Helical minibinders against an ArpU family regulator from Pediococcus

A threonine stood at the centre of this site, on a loop near the C-terminus of an ArpU family transcriptional regulator from Pediococcus. Four side chains of the starting design, a 73-residue minibinder, converged on it. All structures were predicted, and every effect on binding was judged from a model's rating of the interface rather than measured.

Target sequence: MLQVNEKQTAQNTKALLKMYPRYKRIASRKFQDKLTTNALRQVRAIDESLKQLNELDAFILKNRFINGFKFNDVAKHVGLGTSRFSDYQKRALLEFAEVYTLDNLISLAGV

Starting binder: MTEEEKNRRAFMIFASVLFSLLEAAEKGKGLAEVLEKLEKVMPQVEKSDFSESRKDKLRFLGKRVLERLEENQ

This is the structural model for those sequences.
């Protein structure tokens, strides 16, 4: 029986979102090739996926993984303790993996 | 695990399966097998209790698989 590996799925999402600033820079280059086309596709897919999330989830993901603000700073800003913020962040990462359809972020685990 | 959590996990499994078929179709490997599996999966999506939003996402992935199969015939 296949199951979702939530820890790995969340890590895949983090890795993708951390690449967003690099994709933005590549997509903004004047010379167009396969790299700029792929980078633009990634930027658009990430932007559209963030739009599908509720406001808090999108805020957490943008600030933690795209803008690179520290865990504790974002947790304090939204008024949550460490444990509760960690749960909300995991939820946001998994919600993103659900709506993002350009590439596969979902990891499965065997029984 | 709540019913919503079960539904979401099932959705993610279906999505992962369709992504695997898309990868195989893009590589041009086993195209008849890819089509056969797609034809088994999509009716299950339609019979499911997934929301229309989730079904639309799975339909989108299925369409991408078909398009790649046609391109790599």
């Amino acid at each position: 029986m296949l199951q979702v590996n939530e820890k790995q799925t969340a890590q895949n999402t983090k890795a993708l979102l951390k690449m967003y600033p690099r994709y933005k820079r590549i997509a903004s280059r004047k010379f167009q090739d396969k790299l700029t086309t792929n980078a633009l596709r990634q930027v658009r897919a990430i932007d559209e996926s963030l739009k599908q999330l509720n406001e808090l989830d999108a805020f957490i993901l943008k600030n933690r993984f795209i803008n690179g603000f520290k865990f504790n700073d974002v947790a304090k800003h939204v008024g949550l303790g460490t444990s509760r913020f960690s749960d909300y962040q995991k939820r946001a990462l998994l919600e993103f993996a659900e709506v993002y359809t350009l590439d596969n972020l979902i990891s499965l685990a065997g029984v | 695990m709540t019913e919503e959590e079960k539904n979401r996990r099932a959705f993610m499994i279906f999505a992962s399966v369709l992504f695997s078929l898309l990868e195989a179709a893009e590589k041009g490997k086993g195209l008849a097998e890819v089509l056969e599996k797609l034809e088994k999966v999509m009716p299950q999506v339609e019979k499911s209790d997934f929301s229309e939003s989730r079904k639309d996402k799975l339909r989108f992935l299925g369409k991408r698989v078909l398009e790649r199969l046609e391109e790599n015939q």

On the binder's first helix, Arg8 lay against target Leu94, Arg9 against Val4, Phe11 against Glu98, Met12 against Val4 and Ile106, and Ser16 against Leu108. Binder Phe19 reached the loop threonine, Thr101, as did Lys57, Phe60 and Arg64 from the third helix, where Arg54 paired with target Glu98. Each variant was made by substitution in the template, meaning the best binder up to that point.

1. Changing phenylalanine 19 to asparagine gave a variant that scored far below the template. The ring had covered target Thr101, Asp103 and Asn104, and without it no reliable complex was predicted. A small polar amide probably could not replace that broad packing surface.

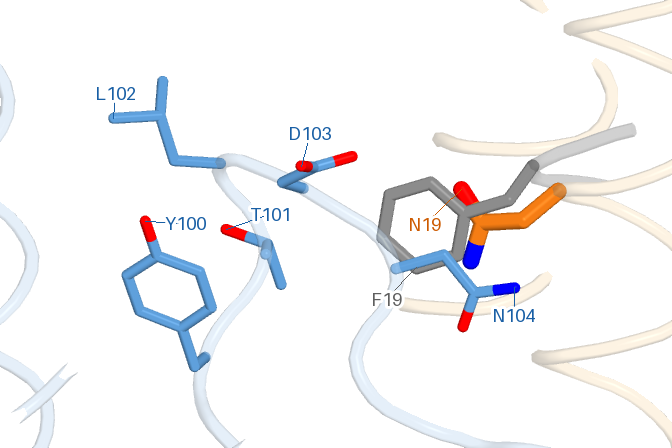
Phenylalanine 19 (gray) to asparagine (orange), with target residues Tyr100 to Asn104 in blue. The close-ups each come from a single predicted structure, whose polar contacts are dashed; the discussion ignores those that don't recur across predictions.

2. Arginine 9 to threonine, together with lysine 57 to leucine, scored far below the template. Binder Arg9 had touched target Val4, while Lys57 had hydrogen-bonded to target Gln52 and rested on Val99 and Thr101. The variant could not be placed with confidence. Threonine has less reach and leucine has no side-chain donor, so either substitution could have been responsible.

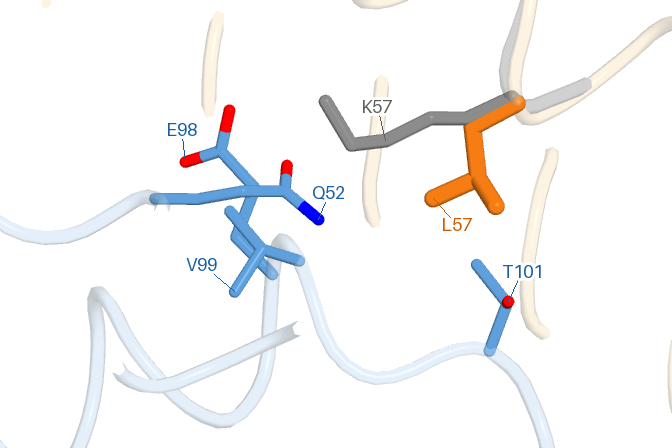
Lysine 57 to leucine, laid onto the template's pose beside target Gln52, Val99 and Thr101.

3. With arginine 8 to proline and arginine 54 to glutamine, the design scored far below the template. The arginines had supplied packing against target Leu94 and a salt bridge to Glu98, respectively, and no dependable arrangement emerged without them. Proline may have disturbed the first helix, and glutamine lacks the charge for an ion pair, but these effects were not separated.

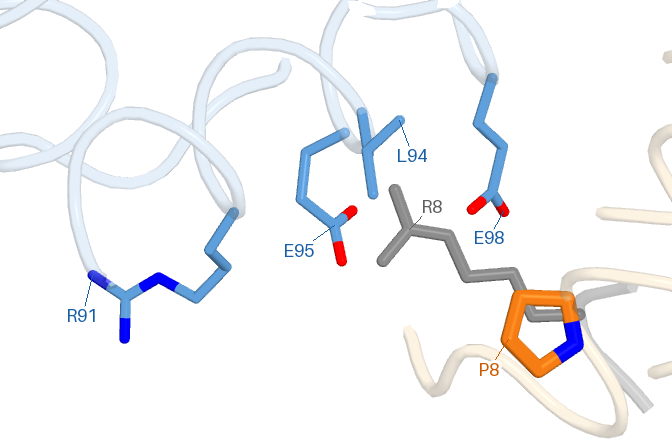
Arginine 8 to proline, superimposed on the template's pose near target Leu94, Glu95 and Glu98.

4. Arginine 8 to lysine scored about level with the template and was not retained. Lysine kept the contact with target Leu94 and formed salt bridges to Glu95 and Glu98. The added pairs brought no evident gain, suggesting that either long, positive side chain suited this acidic stretch of helix.

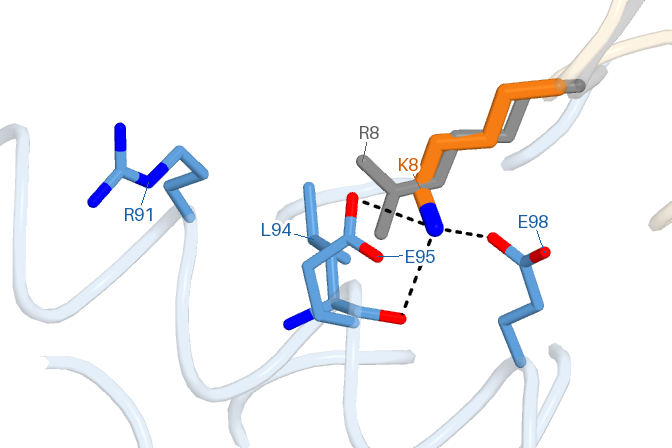
Arginine 8 to lysine, with target Arg91, Leu94, Glu95 and Glu98.

5. A variant combining methionine 12 to alanine with leucine 61 to phenylalanine scored far below the template. Binder Met12 had spanned target Val4 and Ile106, whereas Leu61, on the third helix, had only grazed target Thr101. The new binding mode was uncertain. Alanine may have left a hydrophobic gap, or the added ring may have crowded its neighbours.

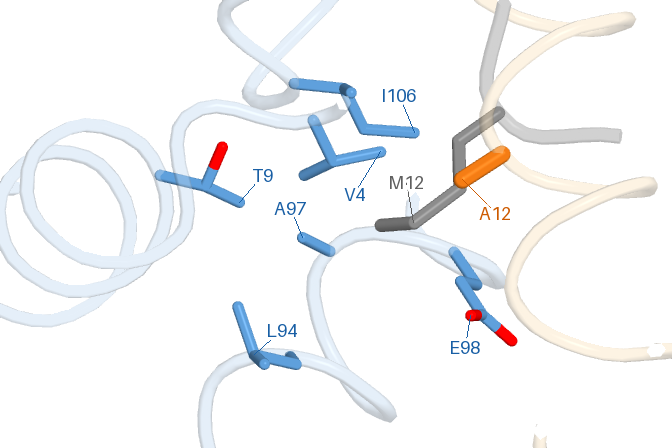
Methionine 12 to alanine, among target Val4, Leu94, Glu98 and Ile106.

6. When the sole substitution was arginine 8 to asparagine, the variant scored below the template. Arginine had leaned on target Leu94, but the asparagine variant gave no trustworthy geometry. Since lysine had been tolerated, the loss probably reflected shorter reach, missing charge or both.

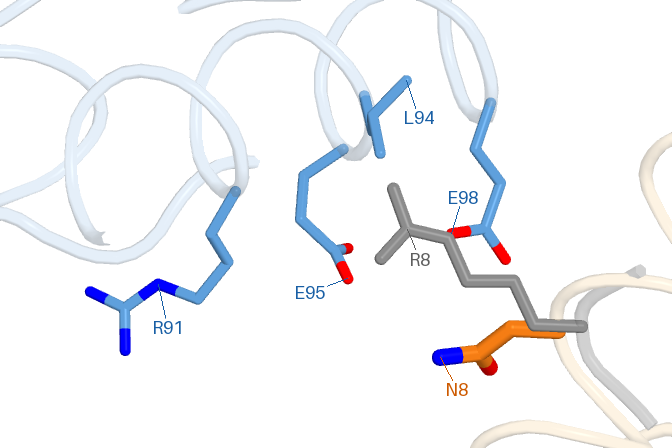
Arginine 8 to asparagine, near target Leu94, Glu95 and Glu98.

7. Methionine 12 to arginine, paired with arginine 64 to lysine, scored far below the template. The model found no convincing complex. One substitution put a charge where methionine had met the nonpolar target Val4 and Ile106, and the other replaced the group that hydrogen-bonded to the backbone of target Thr101 and Leu102. Both may have contributed.

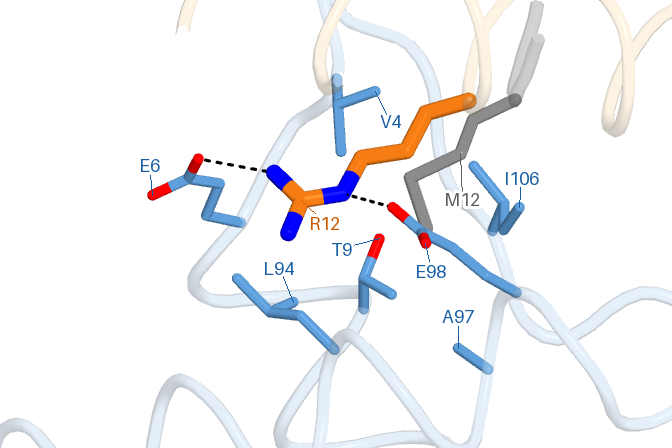
Methionine 12 to arginine, with target Val4, Glu6, Glu98 and Ile106.

8. Serine 16 to valine scored above the template. Serine had touched only target Leu108, whereas valine reached both Ile106 and Leu108, and binder Met12 gained a contact with target Glu98. A branched hydrocarbon apparently matched the two aliphatic loop residues better than a small hydroxyl group did. This variant became the template.

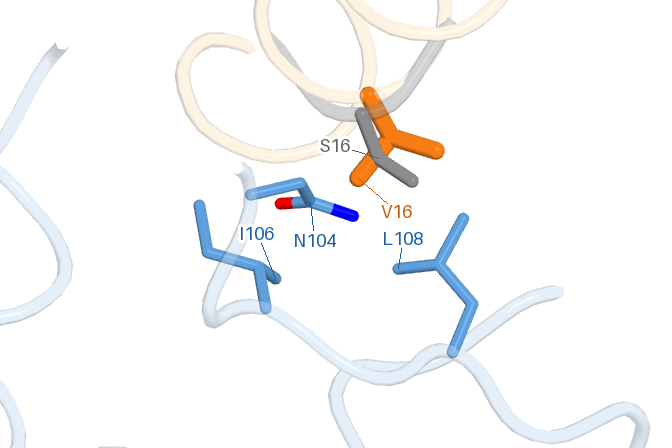
Serine 16 to valine, beside target Asn104, Ile106 and Leu108.

9. Made alone, arginine 64 to lysine scored below the new template. The hydrogen bonds to the backbone of target Thr101 and Leu102 disappeared, and lysine found no lasting partner. Binder Lys57 also lost target Thr101, and binder Arg9 lost Met1, its target partner in this template. Charge alone seemed insufficient, perhaps because a guanidinium group can span neighbouring carbonyls more readily than a single amine.

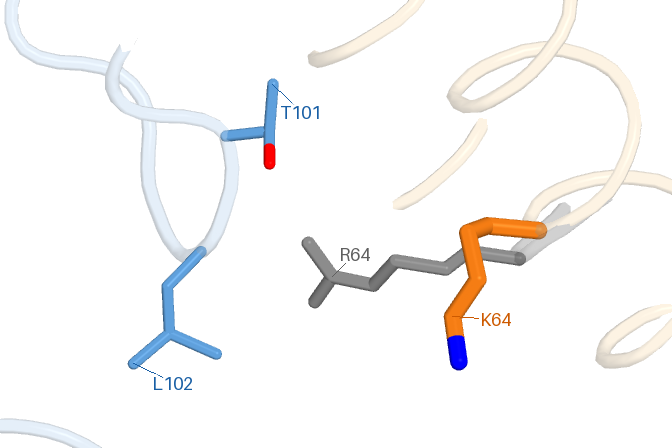
Arginine 64 to lysine, next to target Thr101 and Leu102.

10. The combination of arginine 8 to leucine and arginine 64 to phenylalanine scored far below the template. There, binder Arg8 had both touched target Leu94 and paired with Glu98, while binder Arg64 held the loop backbone. Neither hydrophobic replacement could make those polar interactions, which may explain why the variant had no well-defined placement.

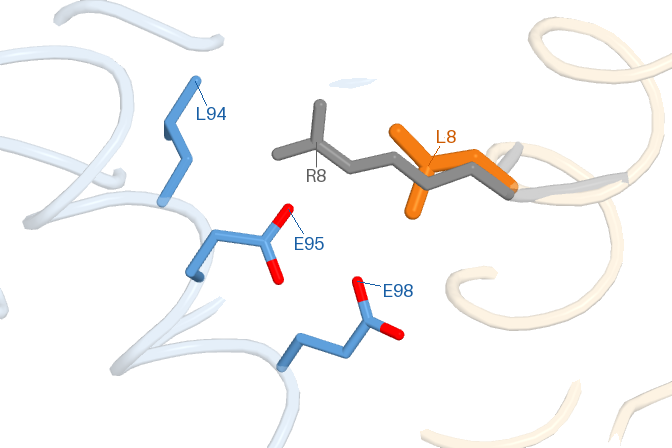
Arginine 8 to leucine, overlaid on the template's pose with target Leu94, Glu95 and Glu98.

11. Glutamate 5 to arginine, arginine 9 to histidine and lysine 37 to isoleucine together scored above the template. Binder Glu5, on the first helix, had lacked a steady partner, but Arg5 formed a salt bridge with target Glu6. Position 9 left target Met1, and its histidine lay against Val4 and Glu6 and hydrogen-bonded to the latter. Position 37, on the second helix, stayed out of the interface. Better complementarity to Glu6 was a plausible cause, although no substitution was isolated. All three entered the template.

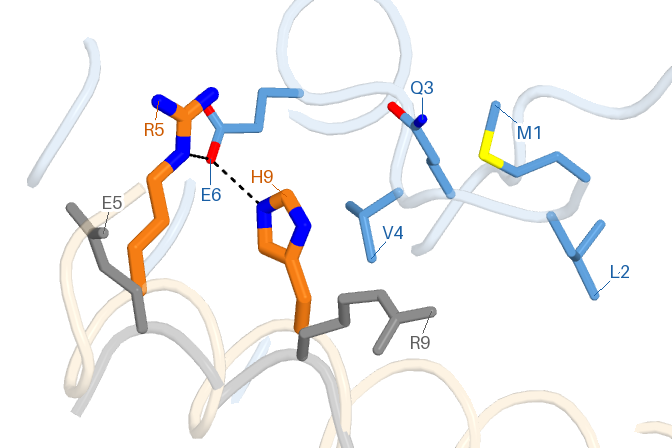
Arginine 9 to histidine and glutamate 5 to arginine, with target Met1 to Val4 and Glu6.

12. Alanine 15 to histidine, on the first helix, scored far below the template. Alanine had just brushed target Ile106, whereas histidine packed against it and hydrogen-bonded to Asn104. Binder Arg8, Ile13 and Phe19 gained contacts with target Leu94, Leu108 and Leu102, respectively. However, binder Arg5 and His9 lost their polar bonds to target Glu6, and binder Met12 lost target Glu98. The larger side chain may have shifted the helix, gaining new contacts at the expense of more valuable ones.

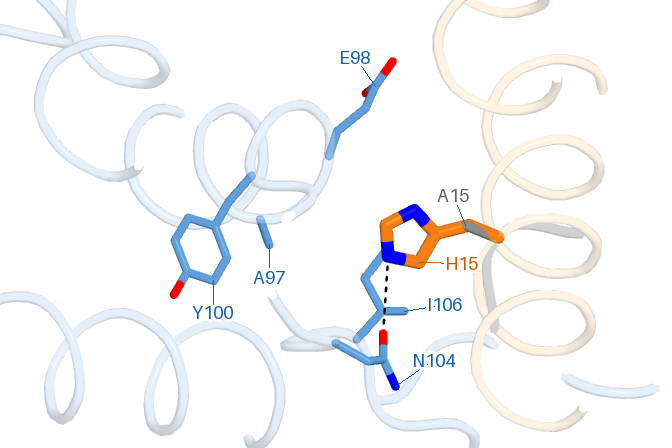
Alanine 15 to histidine, near target Tyr100, Asn104 and Ile106.

13. Changing arginine 54 to tyrosine left the design scoring far below the template. Arginine had both packed against target Glu98 and formed a salt bridge with it, and the tyrosine variant could not be docked reliably. A neutral ring was apparently no substitute for a flexible cation facing that carboxylate.

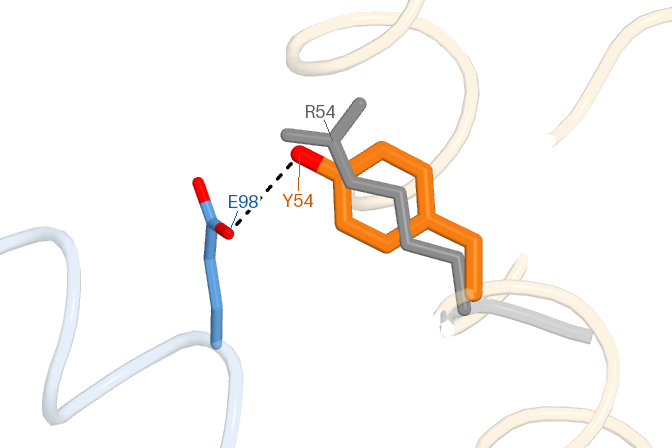
Arginine 54 to tyrosine, with target Glu98.

14. Glutamate 4 to aspartate, accompanied by alanine 15 to histidine, scored far below the template. Binder position 4 made no persistent contact in either form. His15 again engaged target Asn104 and Ile106, and the gains at binder Ile13 and Phe19 recurred. So did the losses at target Glu6 and Glu98, which pointed to the histidine.

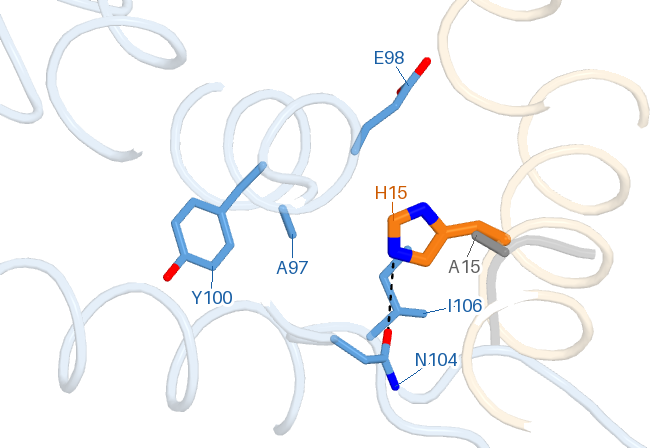
Alanine 15 to histidine, with target Ala97, Glu98, Asn104 and Ile106.

15. A variant carrying alanine 15 to histidine, alanine 32 to aspartate and glycine 62 to alanine scored far below the template. Positions 32 and 62, on the binder's second and third helices, had no steady target partners before or after. Histidine met target Asn104 and Ile106 once more, and the same interactions with Glu6 and Glu98 vanished. The accompanying substitutions evidently did not make room for it.

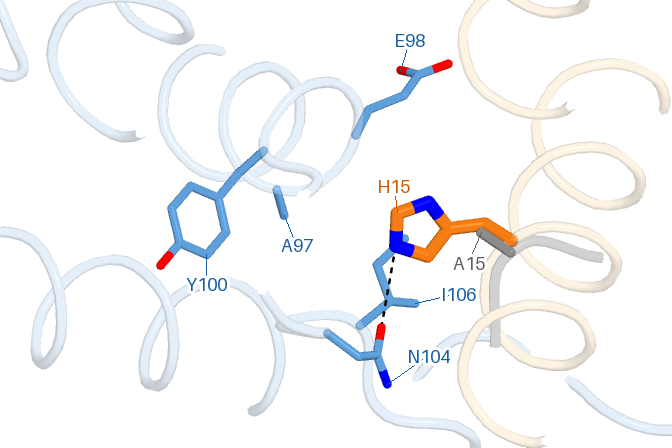
Alanine 15 to histidine, beside target Glu98, Tyr100, Asn104 and Ile106.

16. Phenylalanine 60 to leucine scored roughly the same as the template, which was kept. Both side chains rested on target Thr101, so this contact appeared not to depend on an aromatic ring.

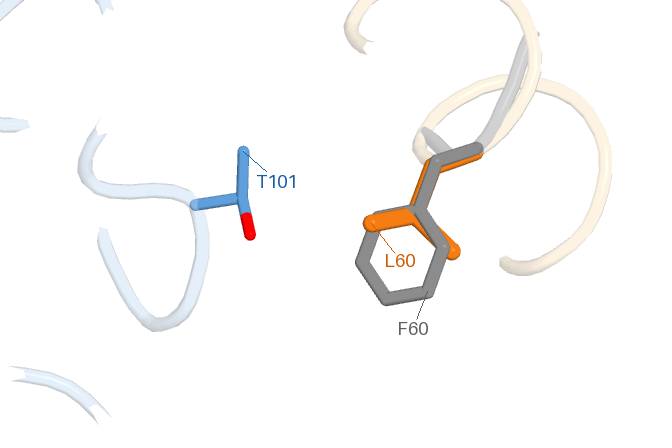
Phenylalanine 60 to leucine, next to target Thr101.

17. With glutamate 3 to proline and serine 20 to alanine, the variant scored above the template, and both substitutions were kept. Neither first-helix position made steady contact with the target before or after, though binder His9 gained a hydrogen bond to the backbone of target Val4. The contacts offered little further explanation. Proline is often accepted at the start of a helix and alanine favors helices more than serine does, so either might have steadied the binder.

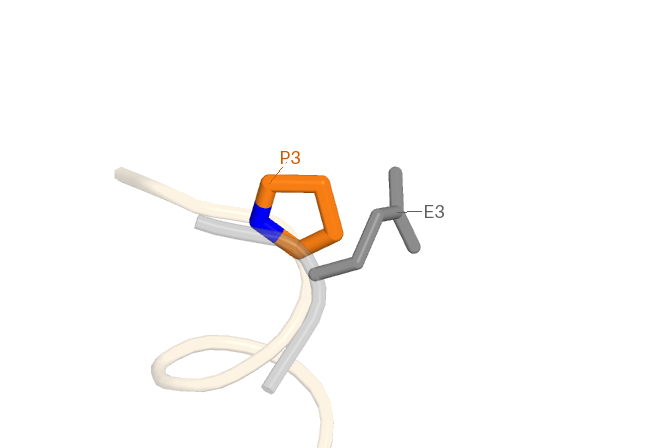
Glutamate 3 to proline, with no target residue near enough to be drawn.

This last variant was the best overall. It scored far above the starting design, and its interface was predicted with confidence. Its new residues were Pro3, Arg5, His9, Val16, Ala20 and Ile37.

Final binder: MTPERKNRHAFMIFAVVLFALLEAAEKGKGLAEVLEILEKVMPQVEKSDFSESRKDKLRFLGKRVLERLEENQ

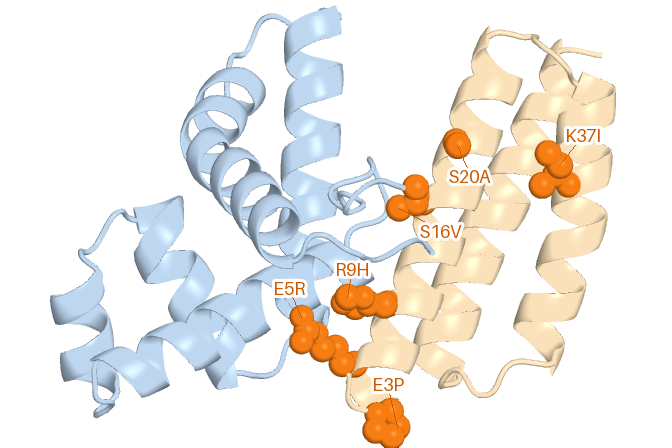
The final complex, with the target in pale blue, the binder in pale orange and side chains that differ from the start as orange spheres.

The predictions favored a binder that combined nonpolar packing with well-placed polar groups. For packing, they preferred methionine at binder position 12 between target Val4 and Ile106, valine at 16 against target Ile106 and Leu108, and phenylalanine at 19 over the loop containing target Thr101. At binder position 60, leucine served about as well as phenylalanine. For polar recognition, they favored arginine at 54 facing target Glu98, arginine at 64 on the loop backbone, and a long cation, either arginine or lysine, at 8. Binder Arg5 and His9, both directed at target Glu6, belonged to a favorable combination, and the evidence for Met12 and Lys57 likewise came only from combined substitutions.

The predictions disfavored asparagine at binder position 8 or 19, tyrosine at 54, and even the conservative lysine at 64. Position 15 appeared best left small, since histidine there made new contacts but consistently scored far below alanine.